# Pairing a minibinder with a strand of SoxY

A histidine flanked by two phenylalanines marks the binding site on this Ig-like SoxY domain-containing protein from Betaproteobacteria. Here a 65-residue minibinder is varied against that site. All structures and binding effects described are calculated, and none is measured.

Target: MKRRSFLAATGAALAGASLPASAQRFQPAQDITPLIEKITGGKKPEDGGIKIDLPAIAENGNSVPMGIQVESPMTEADHVAAIHILAERNPRPQIAVFHFSPASGRAQVDTRVRLAGTQKVTVIASLSGGRFRMARVDVLVTSAACLDEATLAT

Starting binder: MEEEIVKLFFEIAEEYLKKGYIPYKIEPGKDEDGEPYLNVFFKKKNKKKGYLHVVIYANNAEYYF

The two are predicted to dock like this:
């Protein structure tokens, strides 16, 4: 819905009252339960087997190092098919997805993420056989990333 | 191309170059909802296999190893 609303606004609403709302609002934590259910097909994820390396305090939300390790033999019968990173205060909560095959030989991700503010970060691992694991960590962000939709923040 | 996609591309490319991946193909596109993205294809240096495909959006990325 945001894309359609923004397009209509660019065509007609240059009254000063239509200034970009993102310049005046914080991004509250979103209810990511529907997204989790979409990822898992409604199955309940298991706890455990995911190690998340994310600083408890991130001084620069524009580039936060993040490591993820999922326990897996990475065989054809038993492997990690995907790792999802969800940031509930970001404009698009699913901020990254990493897809694997057994041939990839990987159940580990070292990446950098942008975080729009202090929030829970949720990691979901999709396993072969329709199984899922989930873990969450809290991160305090002292300088939040600027993640407005690019055309609307200015 | 949106400024945020370009910023994310440079960040990803810098990180993966350190891991031995070199970009060799870059294609812009749009998804089913009309959202713009950048397809970036990497090959690992000195390897016959070791491809990485990344789809980069303004606020997220999808990696295919």
């Amino acid at each position: 819905m945001k894309r359609r609303s923004f397009l209509a606004a660019t065509g007609a609403a240059l009254a000063g009252a239509s200034l970009p709302a993102s310049a005046q609002r914080f991004q509250p934590a979103q209810d990511i339960t529907p997204l989790i259910e979409k990822i898992t097909g409604g199955k309940k994820p298991e706890d455990g087997g995911i190690k998340i390396d994310l600083p408890a305090i991130a001084e620069n939300g524009n580039s936060v190092p993040m490591g993820i390790q999922v326990e897996s033999p990475m065989t054809e019968a038993d492997h990690v098919a995907a790792i999802h990173i969800l940031a509930e205060r970001n404009p698009r909560p699913q901020i990254a997805v990493f897809h694997f095959s057994p041939a990839s030989g990987r159940a580990q991700v070292d990446t950098r993420v942008r975080l729009a503010g202090t929030q829970k970060v949720t990691v979901i691992a999709s396993l072969s056989g329709g199984r899922f694991r989930m873990a969450r960590v809290d991160v305090l962000v002292t300088s939040a990333a600027c993640l407005d939709e690019a055309t609307l923040a200015t | 191309m949106e400024e945020e996609i370009v910023k994310l591309f440079f960040e990803i490319a810098e990180e993966y170059l350190k891991k031995g991946y070199i970009p060799y193909k870059i294609e812009p596109g749009k998804d089913e909802d009309g959202e713009p993205y950048l397809n970036v294809f990497f090959k690992k240096k000195n390897k016959k296999k070791g491809y990485l495909h990344v789809v980069i959006y303004a606020n997220n990325a999808e990696y295919y190893f």

The binder's fourth strand pairs through its backbone with target Ile95, Val97 and His99, while its first helix lies near target Asp110, Thr111 and Arg114. Each variant is built on and compared with the parent, the best design up to that point.

## D33L and Y64M

These swaps bring a large predicted loss. In the parent, the binder's loop residue Asp33 has no lasting target contact, while its strand residue Tyr64 rests against target His99. Losing that ring may matter, but the variant cannot be placed reliably, and neither swap is tested alone.

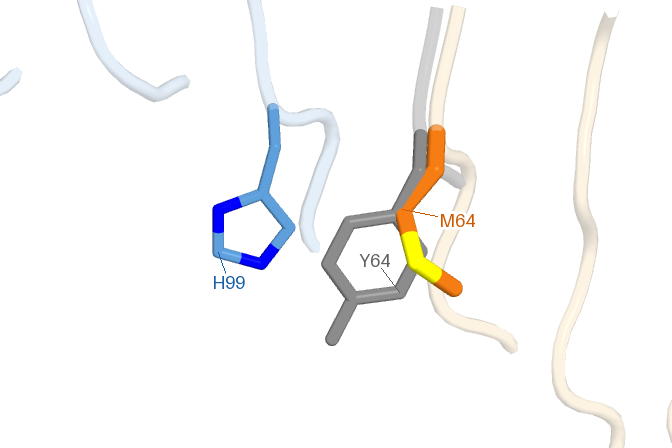
Y64M near target His99, with the old side chain gray, the new one orange and target residues blue. Only one of the repeated predictions is pictured each time, with dashes for its possible hydrogen bonds; the description keeps to bonds found in a majority of the models.

## A61V and F65I

The modelled interface deteriorates sharply. Binder Ala61 makes backbone hydrogen bonds with target Ile95 and Val97, and the terminal Phe65 lies against target Phe98 and Phe100. Two branched side chains may fit this pairing poorly, though no dependable pose emerges to show it.

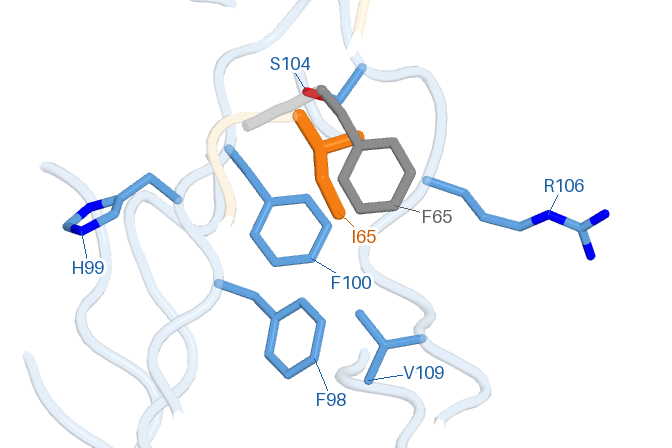
F65I with target Phe98, His99 and Phe100.

## E15K and E35D

The modelled interaction gets much weaker. The binder's helical Glu15 originally touches target Thr111, and Glu35, on its second strand, forms salt bridges with target Arg3 and Arg92. One swap reverses a charge and the other shortens its reach; the uncertain pose leaves their effects unresolved.

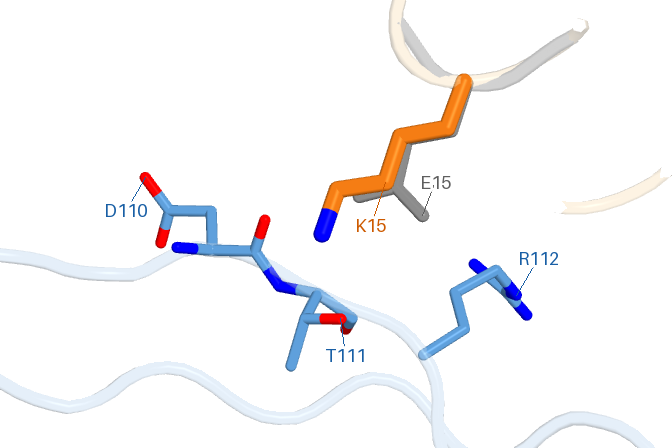
E15K with target Asp110, Thr111 and Arg112.

## E2M

Predicted binding is essentially unchanged, and the parent stays. Glu2, early in the binder's helix, only grazes target Ala150, and methionine finds no regular partner. The pose shifts, releasing binder Glu15 from target Thr111 and binder Asn60 from its hydrogen bonds to target Arg92 and Gln94, at no evident net cost.

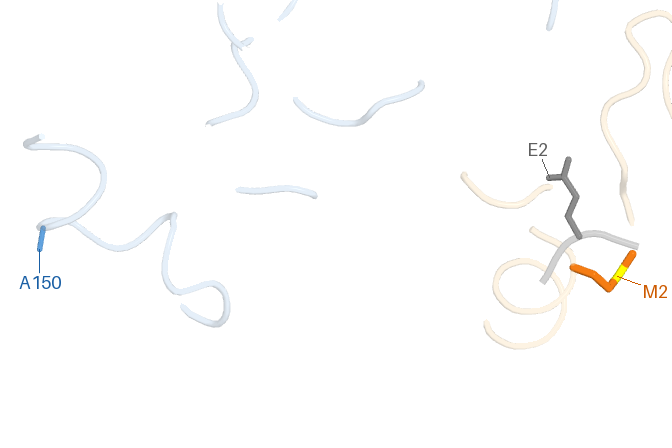
E2M near target Ala150.

## E35G and Y63F

This pair is predicted to destabilize the complex. Glycine removes the carboxylate that meets target Arg3 and Arg92. Phenylalanine removes the hydroxyl of binder Tyr63, which pairs with target Val97 and His99 and leans on Phe98. The variant's placement is too doubtful to tell which matters.

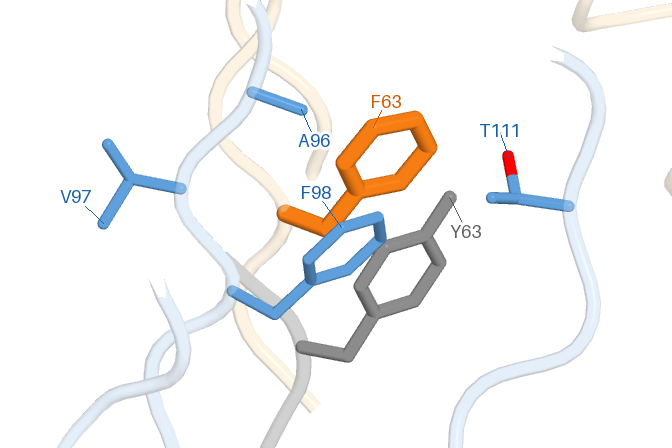
Y63F with target Val97, Phe98 and Thr111.

## E2L and E35R

The modelled interface improves, and this variant becomes the parent. Binder Leu2 makes no persistent contact. Arg35 gives up glutamate's salt bridges for one with target Glu149 and lies against target Arg92 despite their shared charge, as flat guanidinium groups can. These contacts suggest Arg35 contributes more, though the swaps are not separated. The binder's Glu15 and Asn60 contacts lapse as they do with E2M.

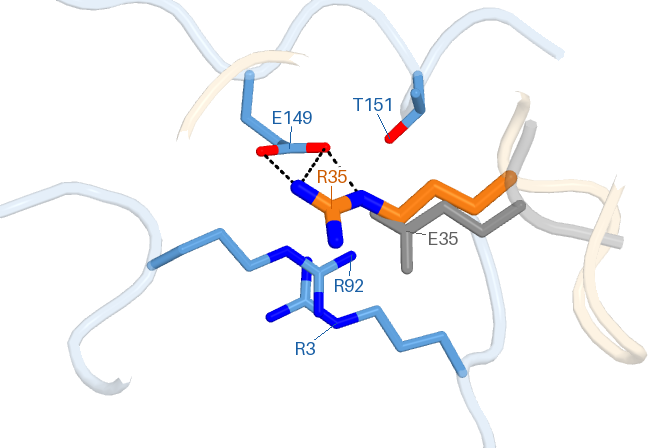
E35R with target Arg3, Arg92 and Glu149.

## A61E and Y64L

A large predicted loss follows. Glutamate puts a charge where binder Ala61 pairs with the target strand, and leucine replaces the ring against target His99. Either could disturb the pairing, but no trustworthy pose is found.

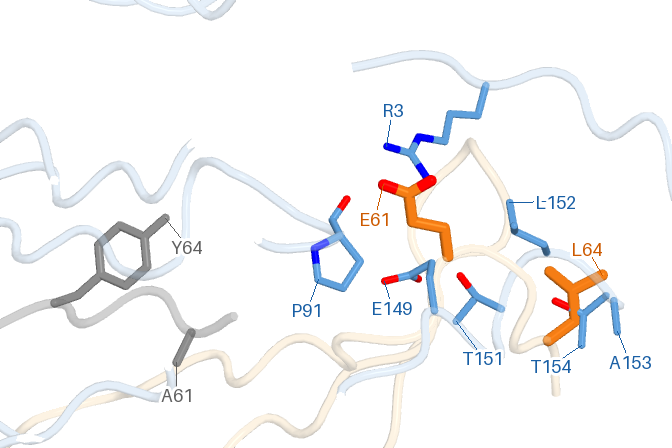
A61E and Y64L with target residues including Arg3, Pro91 and Glu149.

## N59Y and A61M

The complex is predicted to be much less stable. The binder's loop residue Asn59 touches target Arg92 and hydrogen-bonds to Glu149 and the Asp148 backbone. Enlarging both it and Ala61 may crowd the entry to the paired strand, although the new contacts cannot be established.

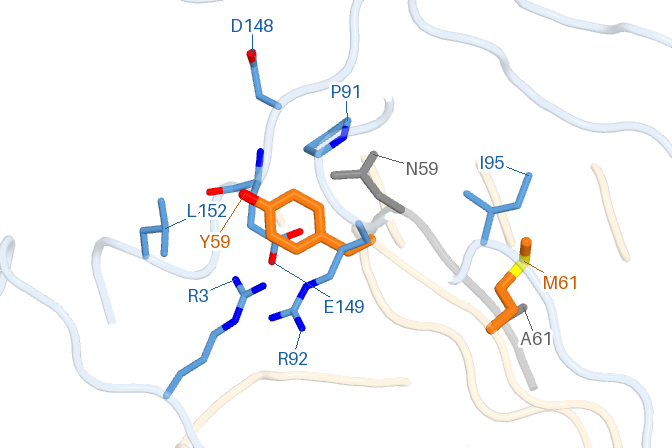
N59Y and A61M with target Arg92, Ile95, Asp148 and Glu149.

## R35K

The modelled interaction gets weaker. Binder Lys35 remains close to the positive target Arg92 but loses both arginine's packing there and its salt bridge with target Glu149. Charge alone seems insufficient; the broad guanidinium group probably matters, and Arg35 stays.

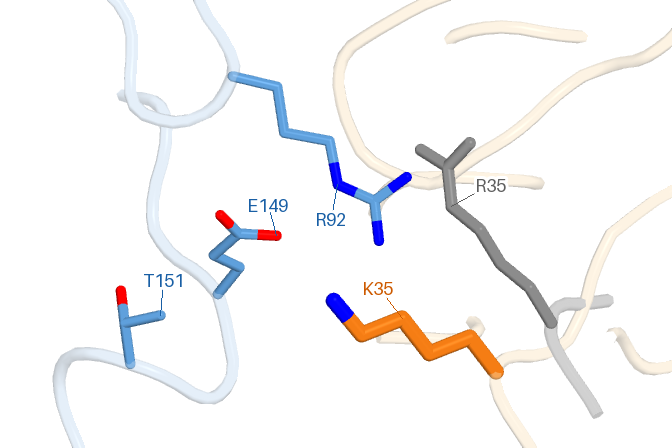
R35K with target Arg92 and Glu149.

## E15I

This swap yields a large predicted gain and is carried forward. Binder Glu15 only brushes target Asp110 and Arg112, whereas isoleucine settles against Asp110 and Thr111. A nonpolar side chain plausibly covers this surface better, without placing a negative charge beside an aspartate. Along the helix, binder Glu11 gains a hydrogen bond to target Ser63 and packing against Arg112, and binder Glu4 gains a backbone hydrogen bond with target Arg114.

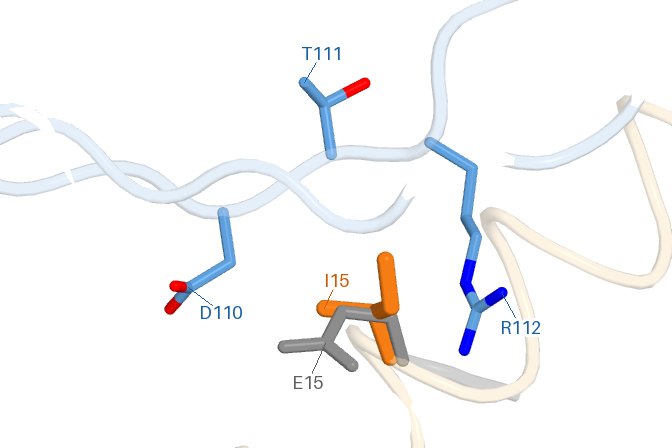
E15I with target Asp110, Thr111 and Arg112.

## N59W and Y63L

Together these swaps weaken the modelled interaction. Binder Asn59 touches target Leu147, while tryptophan spreads further, reaching Pro91, Arg114 and Ala116 among others. Binder Leu63 keeps the strand pairing and the contact with target Phe98 but lacks tyrosine's hydrogen bond to Thr111. The pose shifts, and the added packing apparently fails to compensate.

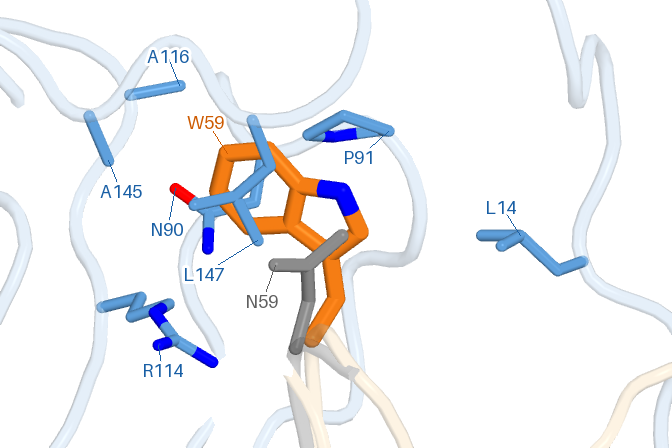
N59W with target Pro91, Arg114, Ala116 and Leu147.

## Y64W and F65Q

The modelled interface deteriorates greatly. Binder Trp64 still rests on target His99. Gln65 keeps the backbone pairing with His99 and adds a backbone hydrogen bond to target Ser104, but phenylalanine's packing against Phe100 and Val109 disappears as the pose moves. That lost hydrophobic cover is a likely, though unisolated, cause.

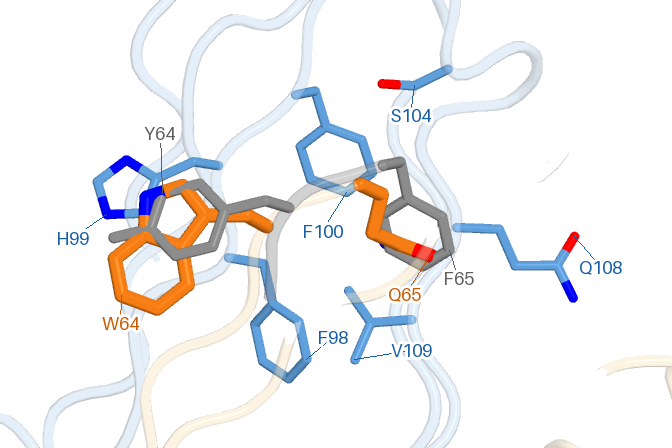
F65Q and Y64W with target His99, Phe100, Ser104 and Val109.

## N59F

The result is a predicted loss. Phenylalanine keeps asparagine's contact with target Leu147 and adds Arg114, Glu149 and Leu152, while binder Met1 and Glu4 also reach target Leu152. The contacts do not explain the decline, but as with tryptophan, touching more surface is no guarantee.

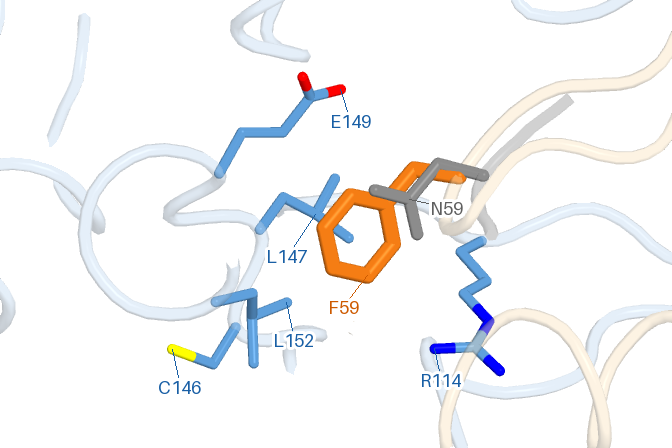
N59F with target Arg114, Leu147, Glu149 and Leu152.

## A61P

Proline is predicted to destabilize the complex severely. Binder residue 61 keeps its backbone bond to target Val97 but loses the one to Ile95, consistent with proline having no amide hydrogen to donate. The pose shifts, and binder Ala58 loses its backbone bond to target Arg114.

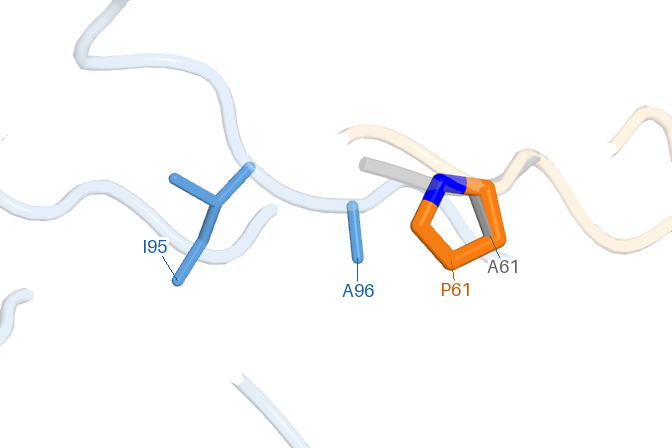
A61P with target Ile95 and Ala96.

## A58L and A61M

The modelled interaction again gets far weaker. The parent's loop residue Ala58 bonds through its backbone to target Arg114, close to the pairing at Ala61. No credible pose survives the added bulk; methionine at 61 is suspect, having also appeared in an earlier large loss.

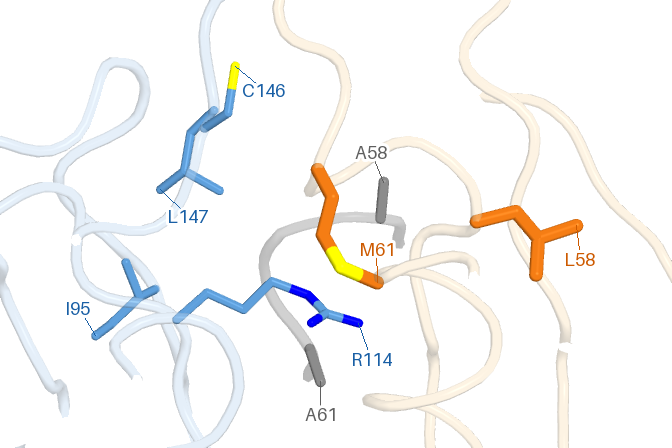
A58L and A61M with target Ile95, Arg114 and Leu147.

## M1D and R35E

The predicted loss is large. Neither Met1 nor Asp1 of the binder holds a target contact. Glu35 trades arginine's packing against target Arg92 for a salt bridge, but sits near the negative target Glu149, and binder Asn59 leaves target Leu147. Repulsion may outweigh the bridge, although M1D could contribute.

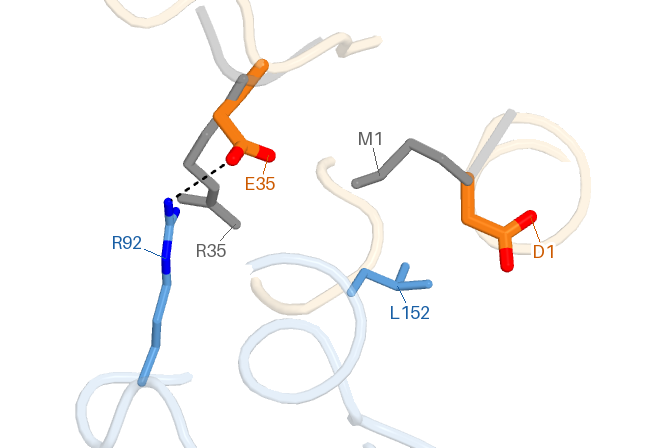
R35E and M1D with target Arg92 and Leu152.

## L8R and A58K

These swaps are predicted to stabilize the complex, and both enter the parent. The binder's helical Leu8 scarcely reaches target Arg112 and Arg114, whereas Arg8 hydrogen-bonds to the Arg112 backbone. Binder Lys58 retains alanine's backbone bond to target Arg114 and adds a salt bridge and a hydrogen bond with Asp148. In the shifted pose, binder Asn59 gains a hydrogen bond to target Arg114 while binder Glu4 loses its own. Both long side chains find polar partners, so either may be responsible.

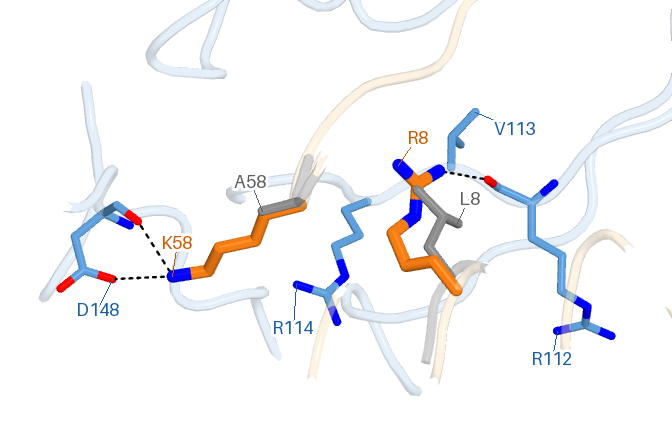
L8R and A58K with target Arg112, Arg114 and Asp148.

## N59F and A61P

The modelled interface deteriorates markedly. Binder Asn59 hydrogen-bonds to target Arg114 and Glu149, and Ala61 pairs with target Ile95 and Val97. The variant adopts a different pose in which neither replacement holds on to the target, in keeping with each swap's predicted loss alone.

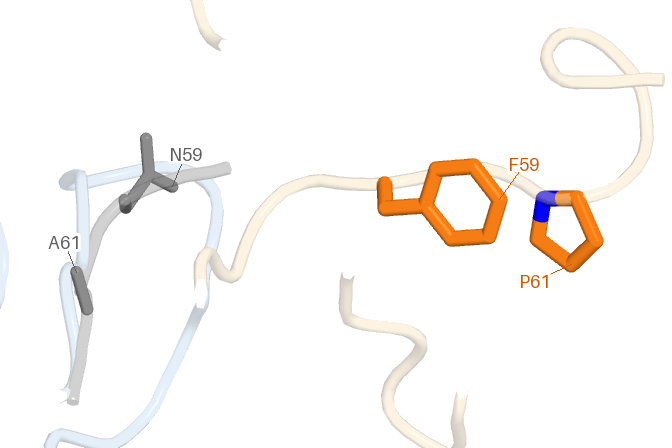
N59F and A61P, with no target residue near enough to be drawn.

## What the target asks of a binder

The best design carries E2L, L8R, E15I, E35R and A58K. Its modelled interaction is much stronger than that of the starting binder, and its interface is predicted with confidence.

Final binder: MLEEIVKRFFEIAEIYLKKGYIPYKIEPGKDEDGRPYLNVFFKKKNKKKGYLHVVIYKNNAEYYF

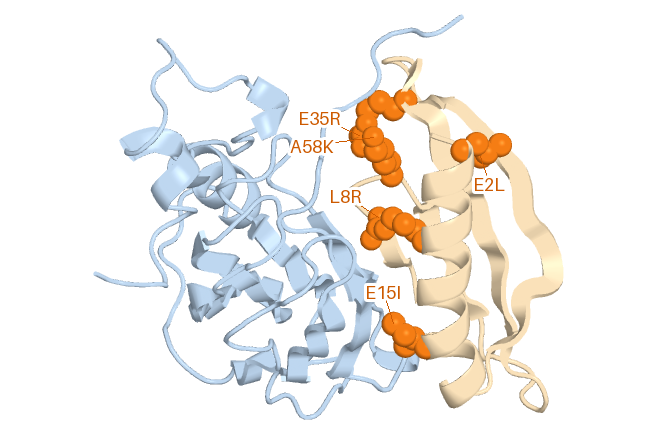
The final complex, with the target pale blue, the binder pale orange and side chains that differ from the start as orange spheres.

The predictions favor an intact backbone pairing between binder residues 61 to 65 and target Ile95, Val97 and His99. Alanine suits position 61: every variant replacing it fares far worse, though only proline is tested alone. Tyr63, Tyr64 and Phe65 lay their rings against target Phe98, His99 and Phe100 respectively and appear worth keeping, on the evidence of paired swaps.

Around this strand, the predictions favor nonpolar isoleucine at binder position 15, against target Asp110 and Thr111, and arginine at 35, beside target Arg92 and Glu149. Binder Arg8 and Lys58 are favored as a pair, reaching the target's Arg112 backbone and Asp148, and position 59 does best with small, polar asparagine. The changes to avoid are proline or added bulk at 61, aromatic rings at 59, and giving up the arginine at 35, even for lysine.